The target is a bacterial DUF433 domain-containing protein. The site engaged here consists mostly of loops, with a few helical residues, and mixes charged side chains with nonpolar patches and accessible backbone. The binder is an antibody Fv. All structures and binding outcomes described here come from computation, and none has been measured.

Target sequence: MAGREGLLRRITVNPAVFQGKPTICGLRIKVENVLALLEQGATVQEILEEYPDLEPDDIRACVAYARCLVANEELSEVRLEATR

Starting design: VH: EVQLVESGGGLVQPGGSLRLSCAASGFTFGNFLMNWVRQAPGKGLEWVGEIGIKLRRGTTHYAESVKGRFTISRDDSKNSLYLQMNSLKTEDTAVYYCARDTVPDPDASEEEYGEYPWGQGTTVTVSS VL: DIVMTQTPLSLSVTPGQPASISCKSSQSLVDSSGDNYLNWVLQKPGQSPQRLIYELSNRDSGVPDRFSGSGSGTDFTLKISRVEAEDVGVYYCMQDVRRTTFGQGTKLEIK

Predicted complex (target, then binder):
């Protein structure tokens, strides 16, 4: 199971993709879409059925990203790791 | 500058095999999902398949028309993408393009080179 | 697979006149947050394909503003306000929701 730093490396921000909205690295799935399903009470399995290309850690990465935003934490690691 | 150069096309008989290569330069190849797209003579574009990045363990997906016959692979240390085509049919006759996907997101330094998401193509002819 | 259907398949236009190309998808290309996954690709004669429009209506760098994209979740339109000789080629709609698929293409010619 990846730690939080490893999870955040699954999140990418690119201004040319959905105007810079955070996405799951390697996929055209936005963090907000995954979070919306969690908000609606979807289980991990139900989310994976909706988005078959996701992995369980991608869902955890979305939560980690949201936690960082709520805590006002620095997210520079997300961009740096995604561009390597 | 971003460049993709396909090679390995040629004439092959039905049932034969052929391996295409795509040499990449000007960007961090391992960070990008790559696609193969083909175009039969006088026809439209057809997606062949994709291969994911290392974070996604290089997972591949294929069009139904080629599944089981074609295999996509990559060697990130050589900046190279491959298409192994087995059990070729006449309907596989096409120009084959490699294309860099904009997903995963391009490196900031590589976005200034991103105007070349497609190679020039290599021609495969399957006939008796 | 998401099926993309273009009309017309061929279009002959007098220079300076408008052109319009339609595309329909078998499934909605709009996600729950309202983002659209519809793209337009142009293949000029003798050239490799190049993307013109992404995310429904955004022009790629260097694409003239006479090109515009619009649509709904399943019905899409590419408009060229004044066709020029350099616009000849085959136009494809393309979805990138999942497992890229293309329309059949619309060949644009100068009349």

Residues are numbered sequentially along each chain, not by an antibody scheme. In the starting design, heavy-chain CDR-H2 lies against target C25, G26 and L27 and forms salt bridges with target E55 and D58. Target R28 pairs with heavy-chain D101 and light-chain D96, while light-chain CDR-L1 and CDR-L2 cover the region around target F18 and K30. Each mutant is made from and compared with the baseline, the best design up to that point.

The light-chain E55A mutant is predicted to bind worse than the starting design. The original CDR-L2 glutamate rests against target F18 and hydrogen-bonds to its backbone. An alanine side chain cannot form that bond, which may explain the loss, although the mutant yields no reliable model of the complex.

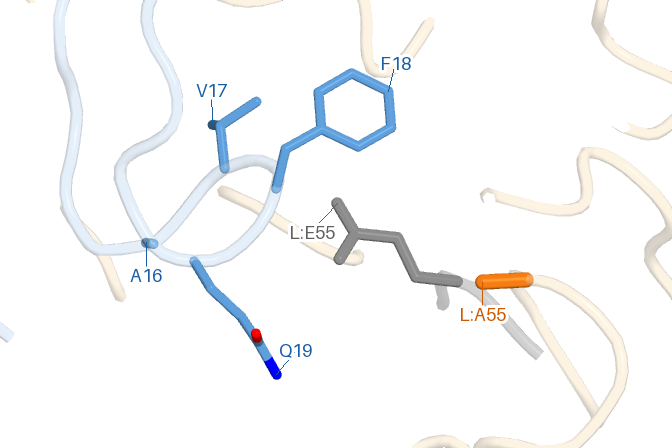
Light-chain E55A beside target V17, F18 and Q19, with the old side chain in gray, the new one in orange and target residues in blue. Throughout, dashed lines are the polar contacts of just the one model drawn; the text goes by what most predictions agree on, which may be fewer bonds.

Heavy-chain A108D, in CDR-H3, also gives a predicted loss. Neither alanine nor aspartate holds a stable contact with the target. Elsewhere, heavy-chain R56 loses its hydrogen bond to the target D53 backbone, heavy-chain P104 meets target A16, and light-chain R51 is no longer near the similarly charged target R28. These mixed, indirect changes offer no clear explanation.

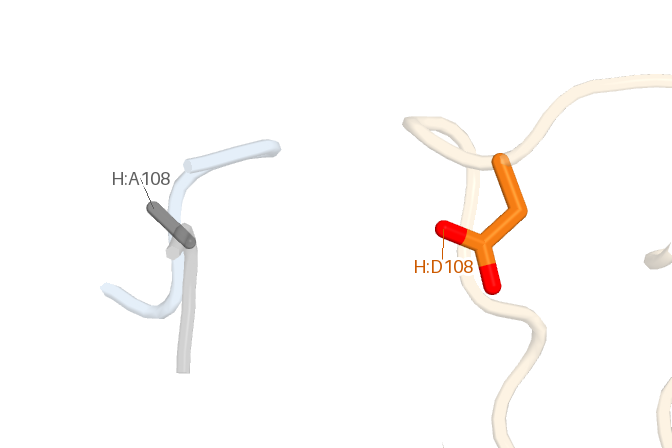
Heavy-chain A108D, with the earlier binder overlaid on the new pose and no target residue near enough to draw.

With light-chain E55V, predicted affinity is much lower, and the binder cannot be placed with confidence. Valine offers more nonpolar surface than alanine but likewise cannot replace the glutamate's hydrogen bond to the target F18 backbone. Together, the two mutants suggest that this position needs reach and a polar tip.

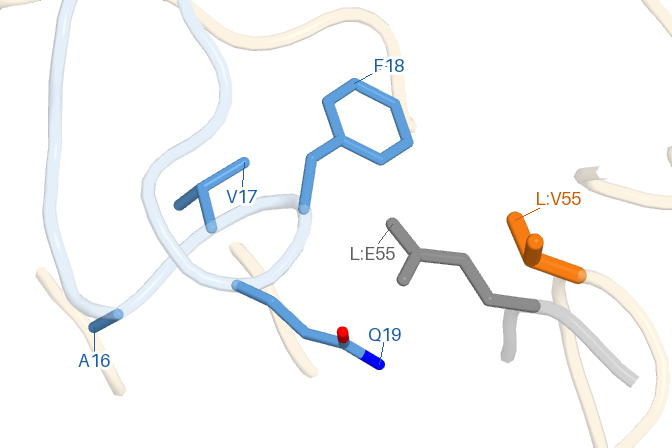
Light-chain E55V beside target A16, V17, F18 and Q19.

Light-chain D35G is predicted to bind far more weakly. This CDR-L1 aspartate touches target F18 and forms salt bridges with target K21 and K30, despite lying near the acidic target E32. The mutant has no dependable pose, but glycine removes the charge and may loosen the loop. Attraction to the lysines probably outweighs any repulsion from the glutamate.

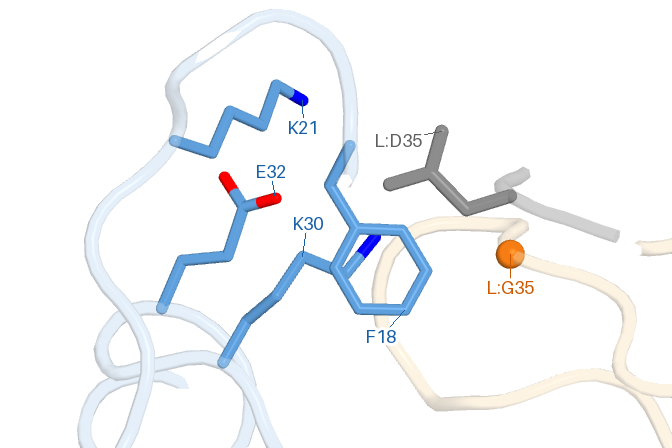
Light-chain D35G among target F18, K21, K30 and E32.

Light-chain S32F, also in CDR-L1, leads to a large predicted loss. The serine hydrogen-bonds to target N33, whereas phenylalanine has no hydroxyl and needs much more room. Crowding against the target helix is plausible, though the modelled complex is too uncertain to show it.

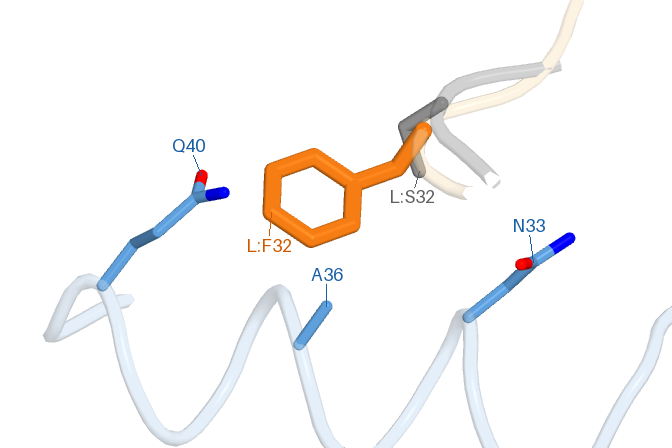
Light-chain S32F near target N33, A36 and Q40.

Heavy-chain G52N is predicted to bind more tightly and becomes the baseline. The CDR-H2 glycine makes no lasting contact, while asparagine lies against target G26 and hydrogen-bonds to its backbone. Because a target glycine leaves its backbone accessible, a short amide is a natural partner. The new contact apparently outweighs the loss of the bond from heavy-chain R56 to the target D53 backbone.

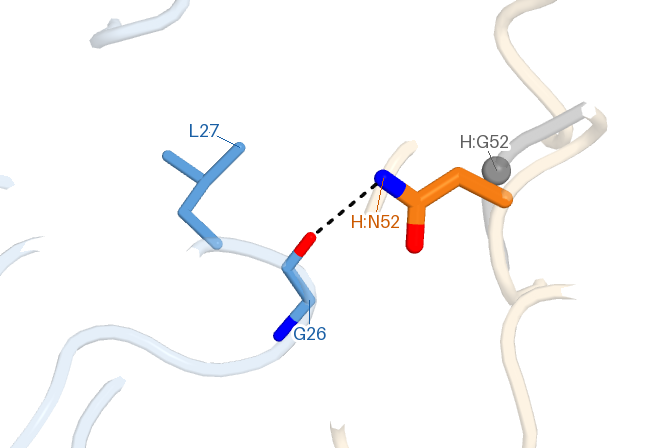
Heavy-chain G52N next to target G26 and L27.

Combining heavy-chain V103E and E110N with light-chain D35M lowers predicted affinity sharply, and no credible pose emerges. In the baseline, heavy-chain V103 sits against target G26, L27 and R28, while heavy-chain E110 only grazes the target's C-terminus. Burying a charge in place of the valine could be costly, as could losing the salt bridges from light-chain D35 to target K21 and K30, but the effects cannot be separated.

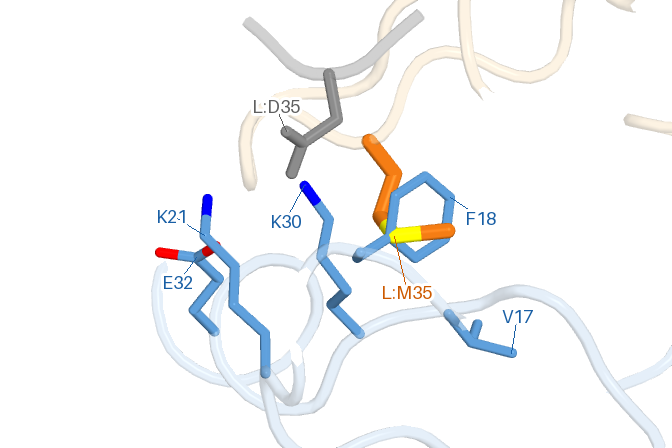
Light-chain D35M, overlaid on the earlier design's pose, near target F18, K21, K30 and E32.

The mutant with heavy-chain D105S, E111T and Y113L is predicted to bind better, and all three CDR-H3 substitutions are carried forward. The serine brushes target T12 and C25, where the aspartate brushes only T12. Heavy-chain position 111 still has no consistent contact, and the leucine takes over the tyrosine's packing against target N14. Such small changes do not account for the gain, and no single substitution can be credited.

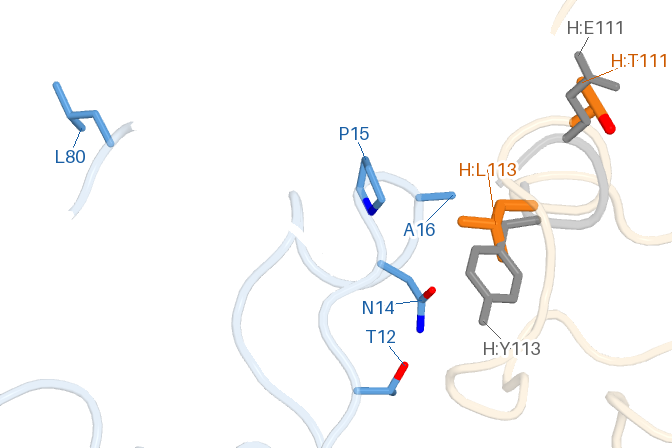
Heavy-chain Y113L and E111T with target T12, N14, P15 and A16.

Heavy-chain L33W and P104L together with light-chain D96E produce a large predicted loss. The CDR-H1 tryptophan makes fuller contact with target G26, but the new leucine trades the proline's packing against target N14 for glancing contacts. In CDR-L3, glutamate preserves the salt bridge to target R28, while nearby light-chain R98 loses its contact with target P52 and its salt bridge to target D53. The larger side chains may collectively disturb the fit.

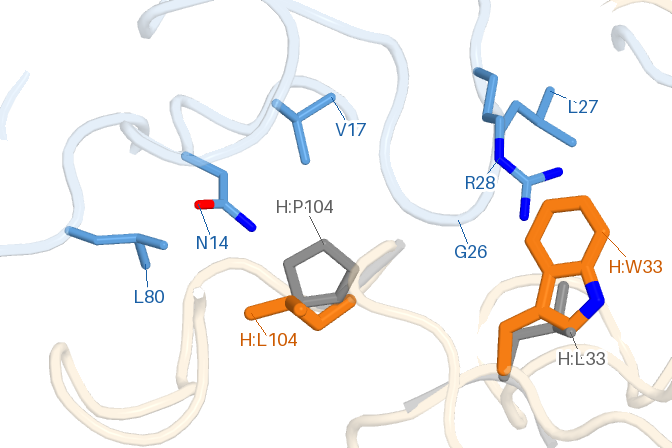
Heavy-chain P104L and L33W near target N14, V17, G26 and R28.

For heavy-chain P104L and S105Y with light-chain E55F, predicted affinity is also much lower. The tyrosine reaches target G26, but the leucine gives up the proline's contact with target N14, and heavy-chain T102 loses its hydrogen bond to target R28. The phenylalanine still touches target F18 without bonding to its backbone. This fits a need for a polar group at light-chain position 55, although the CDR-H3 changes could contribute as much.

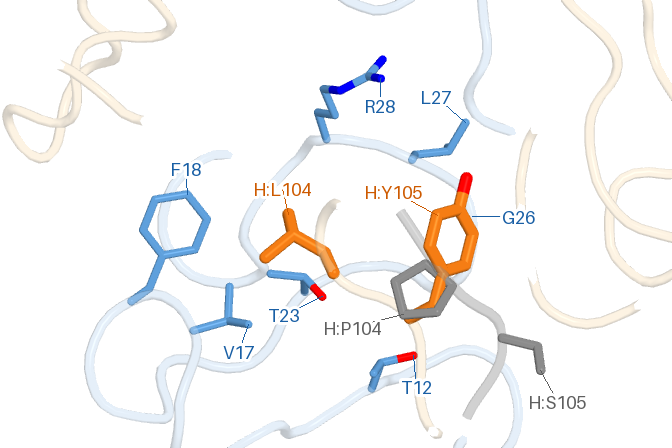
Heavy-chain P104L and S105Y near target T12, G26 and R28, with the earlier binder overlaid on the new pose.

The heavy-chain pair L55F and P106W is predicted to bind more weakly. The CDR-H2 phenylalanine keeps the leucine's contact with target C25 and adds target R9 and R10. In CDR-H3, tryptophan loses the proline's packing against target C25 and only skims target T12, R79 and L80. The salt bridge from light-chain R98 to target D53 also disappears, and the added aromatic contact seems insufficient to compensate.

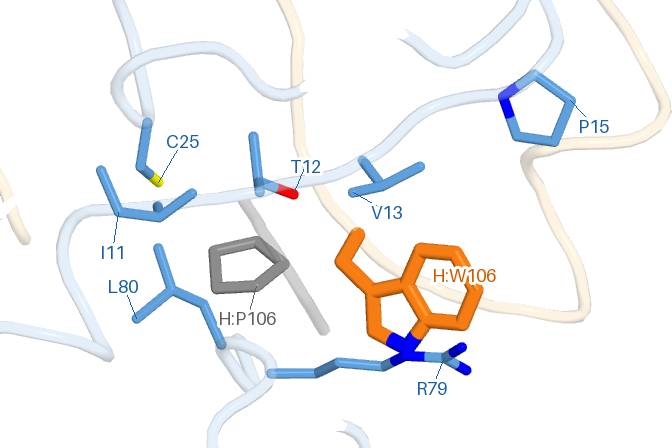
Heavy-chain P106W with target T12, C25, R79 and L80.

Heavy-chain D101G with light-chain S32L and Y37K is predicted to bind far worse. Glycine removes a salt bridge to target R28, and lysine keeps neither the tyrosine's packing against target F18 and R28 nor its bond to the R28 backbone. Leucine exchanges the serine's hydrogen bond to target N33 for packing against target I29, N33, L37 and Y51. The binder shifts, and heavy-chain N52 loses its bond to target G26. Dismantling the contacts around target R28 is a plausible cause, though no substitution is isolated.

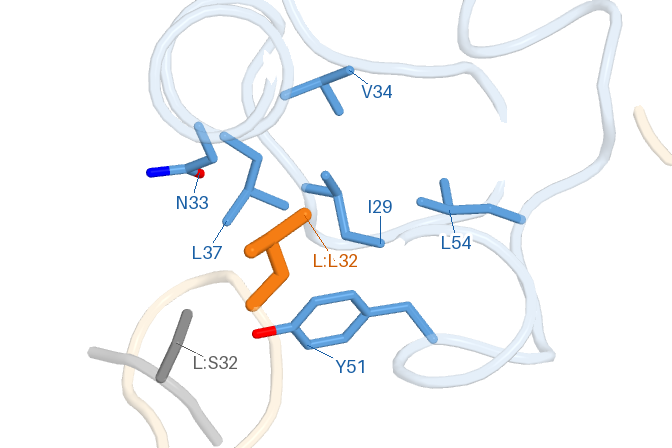
Light-chain S32L near target I29, N33, L37 and Y51, with the earlier binder overlaid on the new pose.

On its own, heavy-chain P106W is predicted to bind worse. Here the tryptophan retains the contact with target C25 and adds target R9, so the contacts alone do not explain the result. One possibility consistent with both P106W mutants is that the rigid, compact proline supports a useful CDR-H3 shape.

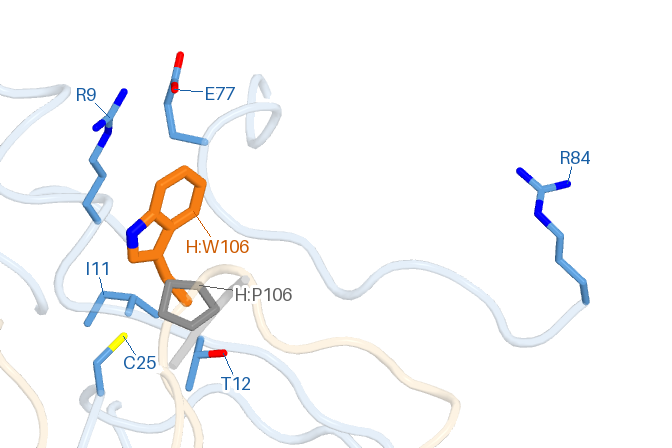
Heavy-chain P106W with target R9, I11, T12 and C25.

Heavy-chain T102I and P104G bring a predicted gain, and both enter the baseline. The threonine's hydrogen bond to target R28 is lost, but isoleucine settles against the nonpolar target A16 and V17, and its backbone hydrogen-bonds to target N14. Glycine replaces the proline's contact with target N14 by a backbone-to-backbone hydrogen bond with target G26. Unlike proline, glycine has an amide hydrogen and considerable flexibility, which may let the loop approach more closely. Neither substitution is tested alone.

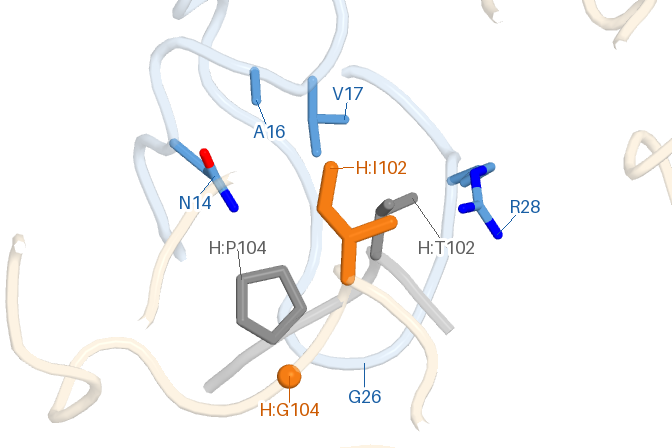
Heavy-chain P104G and T102I with target N14, A16, V17, G26 and R28.

With heavy-chain D107L and light-chain D31K, predicted affinity is far lower. Each substitution removes a salt bridge, to target R9 and K30 respectively. The leucine instead meets target E81 and A82, while the lysine rests against target Y51 and bonds to the target E50 backbone. Light-chain S33 also loses its hydrogen bonds to target K30 and E32. The new contacts appear to be poor replacements for the two charge pairs.

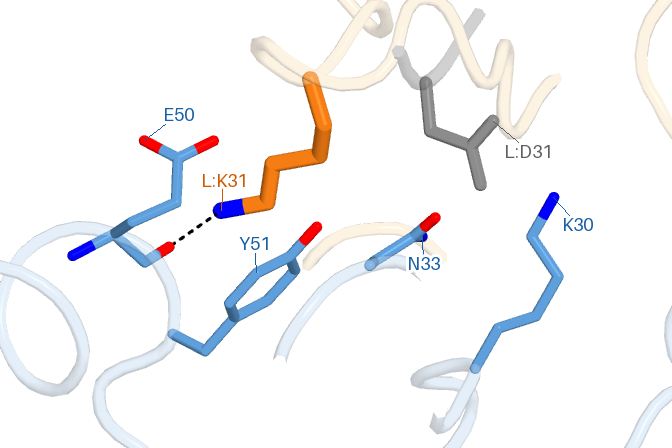
Light-chain D31K near target K30, N33, E50 and Y51.

Heavy-chain N52H paired with light-chain S33Y gives a predicted loss. Histidine only grazes target G26 and L27 and lacks the asparagine's bond to the backbone. Tyrosine lies against target E32 and A36 but forfeits the serine's hydrogen bonds to target K30, E32 and N33. Both rings may be too large to place their polar groups where the smaller side chains do.

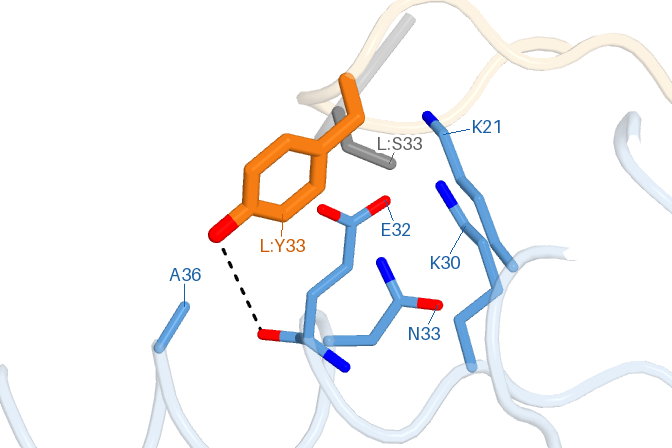
Light-chain S33Y among target K30, E32, N33 and A36.

The mutant carrying heavy-chain N52G and light-chain S33D is predicted to bind much more weakly. Reverting to glycine removes the asparagine's contacts with target G26. The aspartate forms a salt bridge with target K30 and keeps a hydrogen bond to target N33, but places a negative charge against target E32, to which the serine hydrogen-bonds. That repulsion may add to the cost of the reversion.

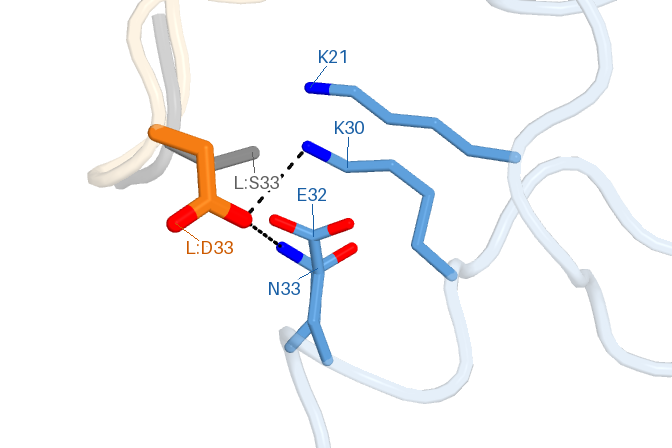
Light-chain S33D among target K21, K30, E32 and N33.

The best design overall carries heavy-chain G52N, T102I, P104G, D105S, E111T and Y113L, with the light chain unchanged. It is predicted to bind far better than the starting design, and its interface is modelled with confidence.

Final design: VH: EVQLVESGGGLVQPGGSLRLSCAASGFTFGNFLMNWVRQAPGKGLEWVGEINIKLRRGTTHYAESVKGRFTISRDDSKNSLYLQMNSLKTEDTAVYYCARDIVGSPDASETELGEYPWGQGTTVTVSS VL: DIVMTQTPLSLSVTPGQPASISCKSSQSLVDSSGDNYLNWVLQKPGQSPQRLIYELSNRDSGVPDRFSGSGSGTDFTLKISRVEAEDVGVYYCMQDVRRTTFGQGTKLEIK

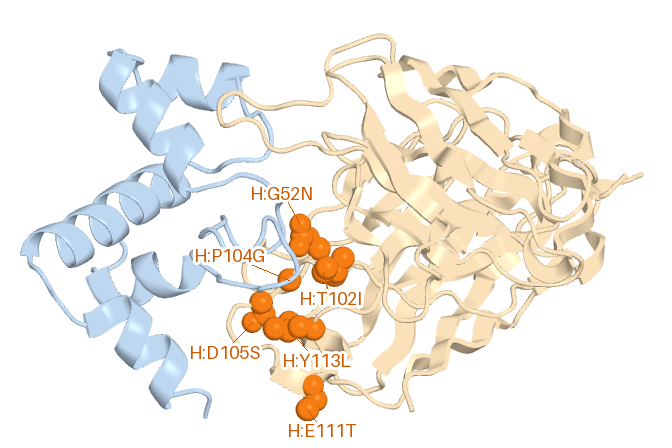
The final complex, with the target in pale blue, the binder in pale orange and the side chains that differ from the start as orange spheres.

The predictions favor a binder that fits closely against the target loop from C25 to R28. A short amide at heavy-chain 52 and glycine at heavy-chain 104 bond to the target G26 backbone, with aliphatic heavy-chain I53, L55 and V103 packed alongside. Isoleucine at heavy-chain 102, favored together with that glycine, covers target A16 and V17. Target R28 is held by acidic heavy-chain D101 and light-chain D96 and by aromatic light-chain Y37.

Around this center, the predictions favor matched charges and precise polar contacts. Aspartates at light-chain 31 and 35 and heavy-chain 107 meet target K30, K21 and R9, while arginines at heavy-chain 56 and 57 and light-chain 99 meet the acidic patch of target D53, E55 and D58. Light-chain 55 is best left as a glutamate that reaches the target F18 backbone, and light-chain 32 and 33 as small serines. The changes to avoid are removing those acidic groups and placing large aromatics at light-chain 32 or heavy-chain 106. Bulk at heavy-chain 104, charge at heavy-chain 103 and another acid beside target E32 also appear unfavorable, although that evidence comes only from combined substitutions.